The surface this nanobody covers is made of the target's N-terminal tail, a short strand and the faces of two helices, with hydrophobic side chains lying among charged and polar ones. The target is a plasmid stabilization protein from Verrucomicrobiaceae.

Target sequence: MLPAVFHQEAIQELEEAVVWYAERSPRVAARFQEAIEAGVRSAQEHPERHAFLRQTGKRAVRLDRYPYLIVYEQHPGHIWINAIAHEKRHPDYWLGREL

Starting nanobody: QVQLVESGGGLVQAGGSLRLSCAVSGRTGNFPTMGWFRQAPGKEREFVAGILLLGGKTYVADSAKGRFTISRDNAKNSVYLQMDSLKPEDTALYYCAATGIWLPELISRPEDYQYWGQGTQVTVSS

The structures are computed rather than measured, as is every verdict on whether binding rises, falls or holds. Residues are numbered sequentially along each chain, not by an antibody scheme. Each variant is compared with the parent, the best design up to that point.

## Variant 1: CDR2 and CDR3

Q: The binder's L53 rests against target I11 and E15, and its L103 against target M1 and P3. What does L53I+L103F do?

A: It is predicted to improve binding greatly, and becomes the parent. Both new residues keep the same partners. Isoleucine may fit the helix more snugly, and the aromatic ring may cover the tail better, but neither substitution can be credited alone.

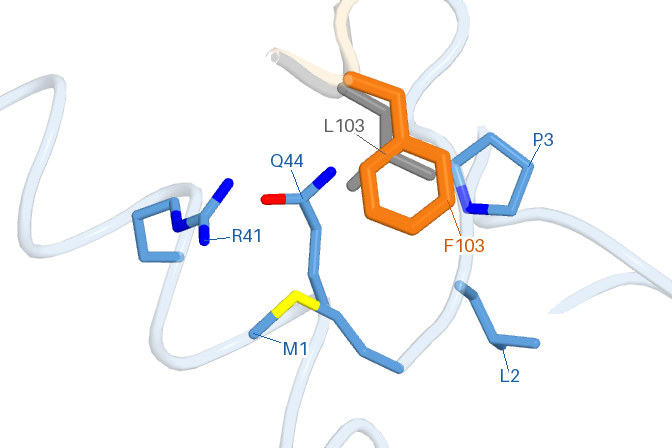
L103F beside target M1, L2, P3, R41 and Q44, with the old side chain gray, the new one orange and target residues blue. These views use one predicted model apiece and draw its polar contacts as dashes; the discussion ignores those that don't recur across predictions.

## Variant 2: position 57

Q: K57 in the binder's CDR2 forms a salt bridge with target E37. How does K57T fare?

A: The calculation disfavors it, so lysine stays. Threonine makes no lasting contact, probably because it is too short to reach E37 and has no charge to attract it.

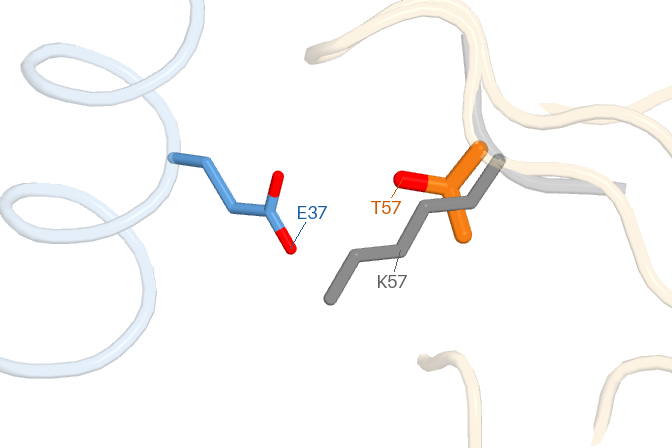
K57T near target E37.

## Variant 3: positions 54 and 103

Q: Binder L54 lies against target L14, I36, E37 and V40, while F103 covers target M1 and P3. What follows from L54E+F103L?

A: This is a far poorer predicted binder, and it is set aside. No reliable placement emerges. The starting design docked with L103, so suspicion falls on the glutamate, which would put a negative charge among hydrophobic residues and beside target E37.

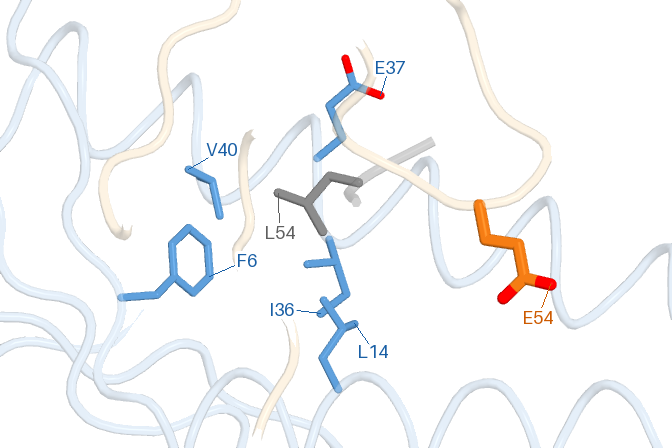
L54E overlaid on the parent's pose, with target F6, L14, I36, E37 and V40.

## Variant 4: positions 29 and 104

Q: The binder's G29 only grazes target Q8 and Q12, and its P104 just brushes target R41. What about G29V+P104L?

A: Affinity is expected to fall sharply, and the parent stands. The complex cannot be modelled with confidence. Such light contacts don't explain this, though glycine and proline may be needed to shape their loops.

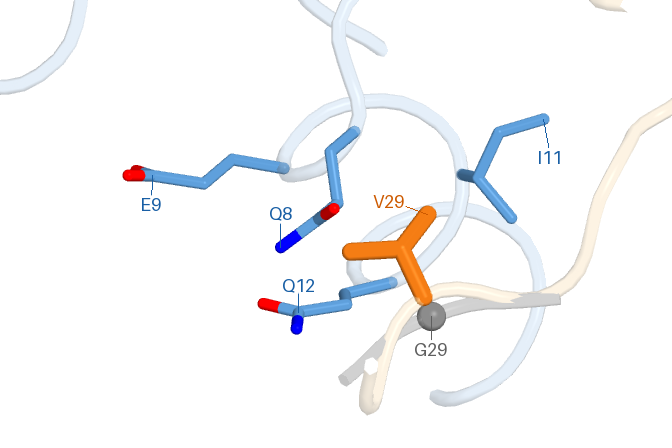
G29V superimposed on the parent's pose, near target Q8, E9, I11 and Q12.

## Variant 5: position 102

Q: W102 in the binder's CDR3 packs against target F6, E37, V40, R41 and Q44, while its backbone hydrogen-bonds to target A4 and Q44. What is the effect of W102K?

A: It is strongly disfavored by the calculation and is dropped. The nanobody finds no convincing position. A thin, charged lysine presumably cannot fill the space of the broad indole ring, and it would sit near the like-charged target R41.

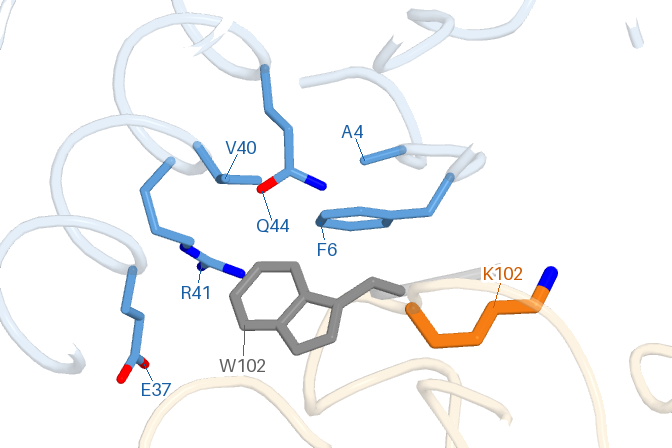
W102K placed on the parent's pose, among target A4, F6, E37, V40, R41 and Q44.

## Variant 6: position 103

Q: Binder F103 sits on target M1 and P3. How does F103K compare?

A: It is predicted to impair binding severely, so phenylalanine remains. The model gives no dependable arrangement of the two chains. Leucine and phenylalanine both dock here, which suggests that this nonpolar stretch of tail needs a hydrophobic partner.

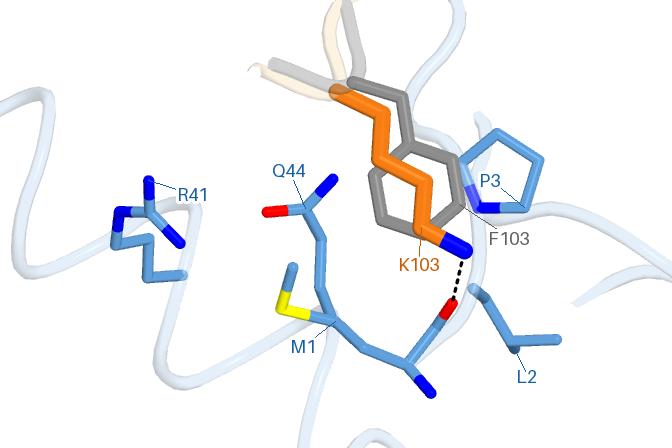
F103K with target M1, L2, P3, R41 and Q44.

## Variant 7: position 56

Q: G56 in the binder's CDR2 makes only glancing contact with target Q33. What happens with G56Y?

A: The result is a much poorer predicted binder, and glycine is kept. The tyrosine and binder L54 now pack against Q33, but the nanobody shifts. Binder R27 leaves target Q8, and the backbone hydrogen bonds from binder G100 to target F6 and binder W102 to target Q44 disappear. Making room for the ring seems to cost more than it gains.

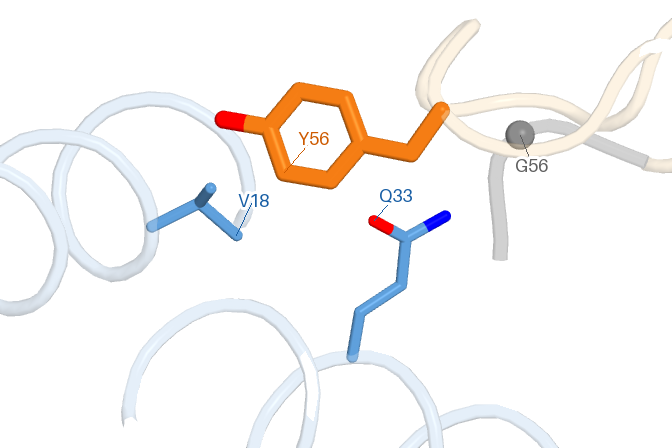
G56Y next to target V18 and Q33.

## Variant 8: position 53

Q: The binder's I53 touches target I11 and E15. What does I53W bring?

A: It is expected to reduce affinity and is not retained. Tryptophan adds packing with target F6 and L14 and a hydrogen bond to E15. However, binder N30 stops packing on E15, binder L54 leaves L14, and binder K57 loses its salt bridge. The large ring probably crowds its neighbors.

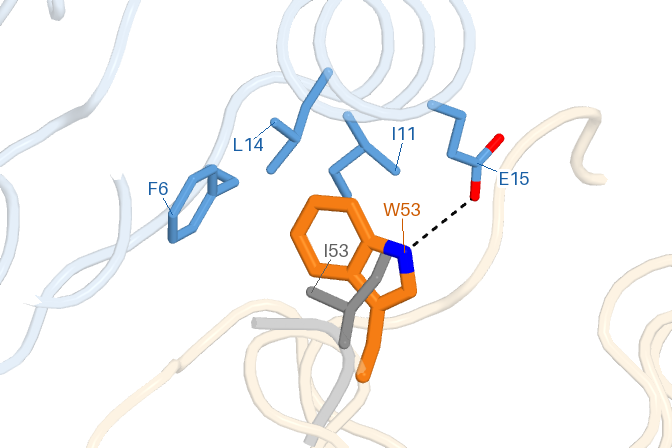
I53W among target F6, I11, L14 and E15.

## Variant 9: positions 53 and 56

Q: With binder I53 against target I11 and E15, and G56 skimming target Q33, how does I53V+G56T do?

A: The calculation disfavors the pair, leaving the parent unchanged. Valine only grazes I11, E15 and Q33, while threonine gains no firmer hold on Q33. Valine may be too small, though losing the glycine could also matter.

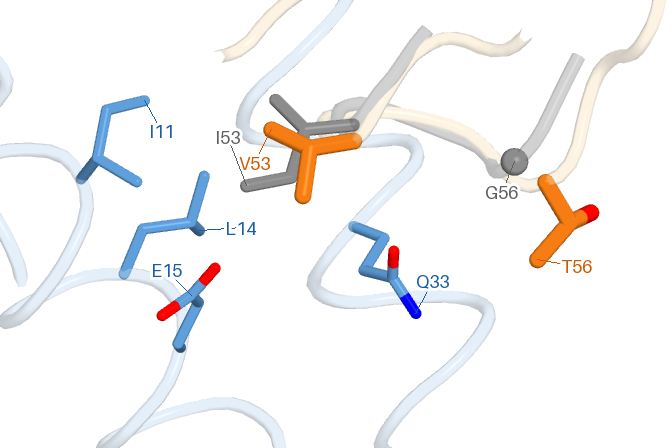
I53V+G56T with target I11, L14, E15 and Q33.

## Variant 10: positions 27 and 102

Q: R27 in the binder's CDR1 leans on target Q8, and W102 nestles among target F6, E37, V40, R41 and Q44. What comes of R27N+W102F?

A: A large drop in affinity is expected, and neither substitution is kept. Asparagine has no steady partner. Phenylalanine preserves the backbone hydrogen bonds but no longer packs against Q44, and binder N30 loses its packing on target E15. Both replacements are smaller, so lost reach at either site could be responsible.

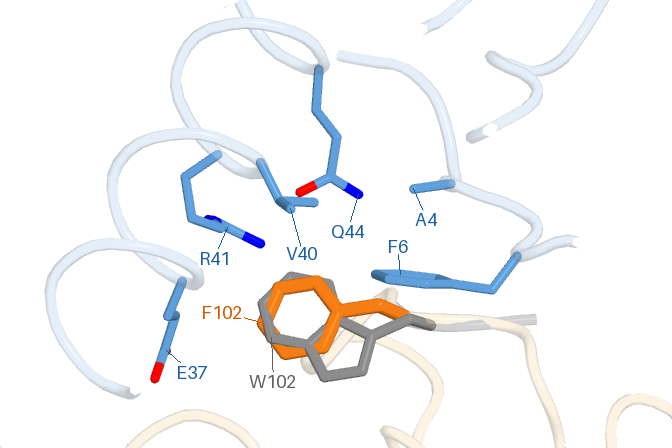
W102F surrounded by target A4, F6, E37, V40, R41 and Q44.

## Variant 11: position 100

Q: G100 in the binder's CDR3 makes a backbone-to-backbone hydrogen bond with target F6. Where does G100P lead?

A: It is predicted to improve binding and becomes the parent. The hydrogen bond survives, as proline can still accept one through its carbonyl, and the ring adds packing against target V5. Proline may also stiffen the loop in a shape suited to the strand.

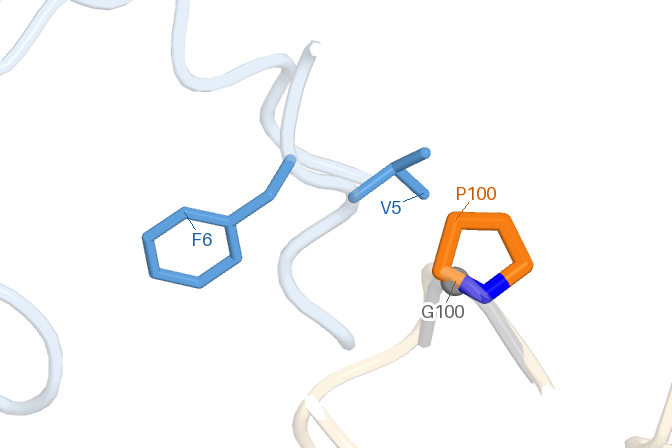
G100P alongside target V5 and F6.

## Variant 12: position 54

Q: In this parent, binder L54 contacts target L14, I36 and E37. What does L54I change?

A: It gives a better predicted binder, which takes over as parent. Isoleucine trades L14 for target Q33, keeps I36 and E37, and the backbone of binder G55 gains a hydrogen bond to Q33. Moving the side chain's branch appears to seat the loop better while keeping the position hydrophobic.

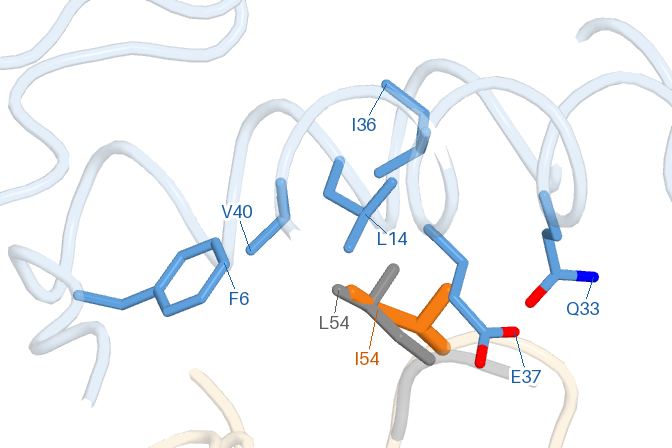
L54I with target F6, L14, Q33, I36, E37 and V40.

## Variant 13: positions 102 and 105

Q: Binder W102 spans target F6, E37, V40, R41 and Q44, and binder E105 forms a salt bridge with R41. How does W102K+E105R fare?

A: The calculation heavily disfavors it, so the parent stays. No trustworthy complex results. W102K alone had that effect earlier, so little can be inferred about E105R, although arginine would be expected to repel target R41.

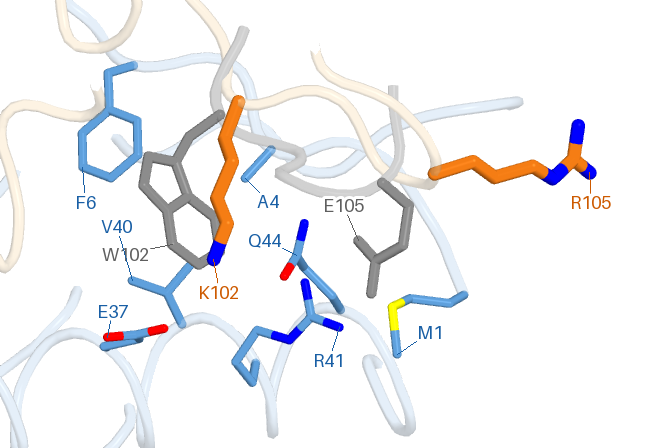
W102K+E105R laid over the parent's pose, with target M1, A4, F6, E37, V40, R41 and Q44.

## Variant 14: positions 27 and 100

Q: The binder's R27 rests on target Q8, while its P100 packs against target V5 and hydrogen-bonds to target F6. What about R27I+P100G?

A: This is a far poorer predicted binder and is discarded. Isoleucine still touches Q8, and glycine keeps the hydrogen bond but gives up V5. Binder I54 swings from target Q33 to L14. Undoing the proline likely explains some of the loss, and the share due to R27I is unclear.

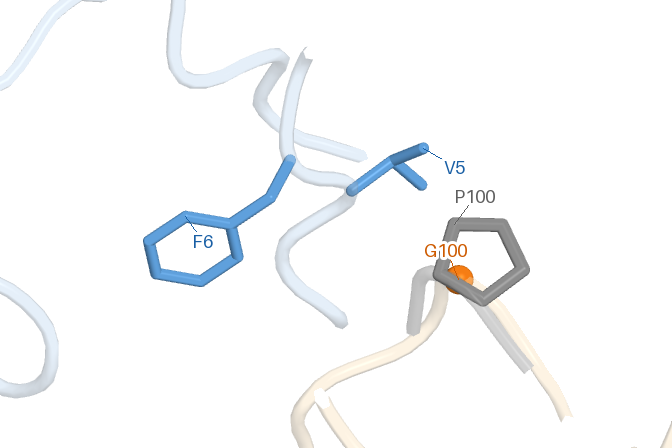
P100G beside target V5 and F6.

## Variant 15: positions 27 and 105

Q: Binder R27 contacts target Q8, and binder E105 pairs with target R41. What is the verdict on R27T+E105L?

A: It is predicted to impair binding greatly and goes no further. The nanobody's placement becomes uncertain. Leucine cannot form the salt bridge and threonine may fall short of Q8, but their effects cannot be separated.

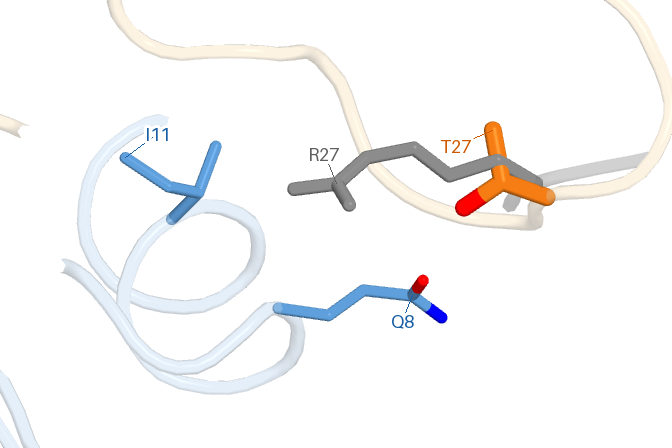
R27T mapped onto the parent's pose, near target Q8 and I11.

## Variant 16: positions 32 and 55

Q: P32 in the binder's CDR1 lies against target F6 and I11, and the backbone of binder G55 hydrogen-bonds to target Q33. What does P32L+G55S do?

A: It is expected to reduce affinity markedly, and the parent is retained. Leucine keeps both partners, but serine only brushes target Q33 and E37, and the bond to Q33 passes to binder I54. Binder N30 loses its hydrogen bonds and packing with target E15, suggesting that CDR1 has been reshaped or displaced.

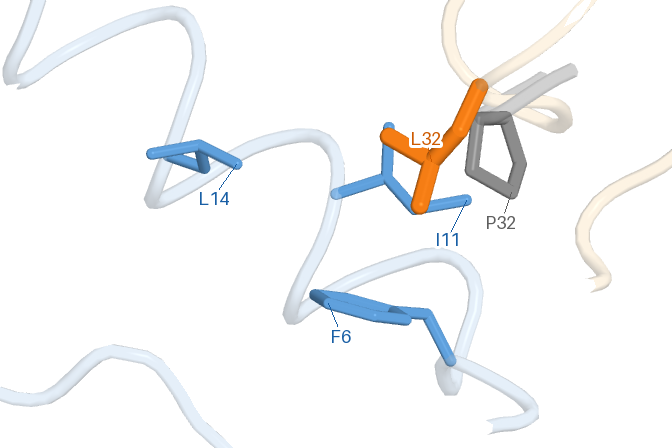
P32L against target F6, I11 and L14.

## What this target wants

The best design overall is variant 12, carrying L53I+L54I+G100P+L103F. It is a far better predicted binder than the start, with a confidently modelled interface.

Final nanobody: QVQLVESGGGLVQAGGSLRLSCAVSGRTGNFPTMGWFRQAPGKEREFVAGILIIGGKTYVADSAKGRFTISRDNAKNSVYLQMDSLKPEDTALYYCAATPIWFPELISRPEDYQYWGQGTQVTVSS

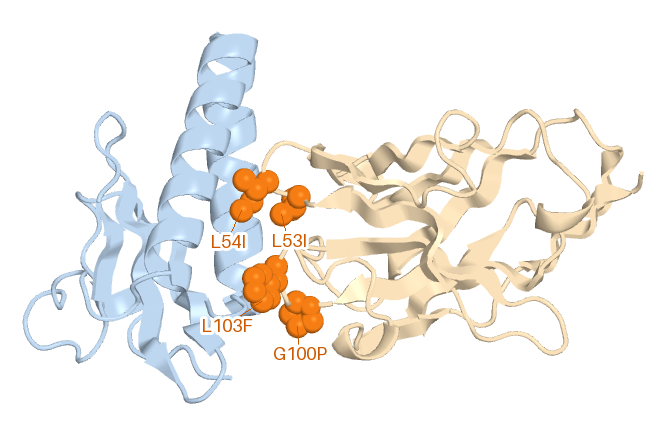
The final complex, with the target pale blue, the binder pale orange and side chains that differ from the start as orange spheres.

The predictions favor a CDR3 that hydrogen-bonds to the target strand's backbone at A4 and F6. On the binder, that goes with proline at 100 against target V5, tryptophan at 102 between strand and helix, and a hydrophobic residue at 103, with phenylalanine covering target M1, L2 and P3 in the best design.

In CDR2, they favor medium-sized hydrophobic side chains, isoleucine at both 53 and 54, and a lysine at 57 to pair with target E37. The best design also retains binder E105 opposite target R41, and binder R27, T28, N30 and P32 along target F6, Q8, I11 and E15, although none of these was changed on its own.

The calculations argue against lysine at binder 102 or 103, probably against a negative charge at 54, and against bulky rings at 53 or 56, where new contacts come at the expense of existing ones. Replacing binder G29, P32, G55 or P104 also looks risky, though that evidence comes only from paired substitutions.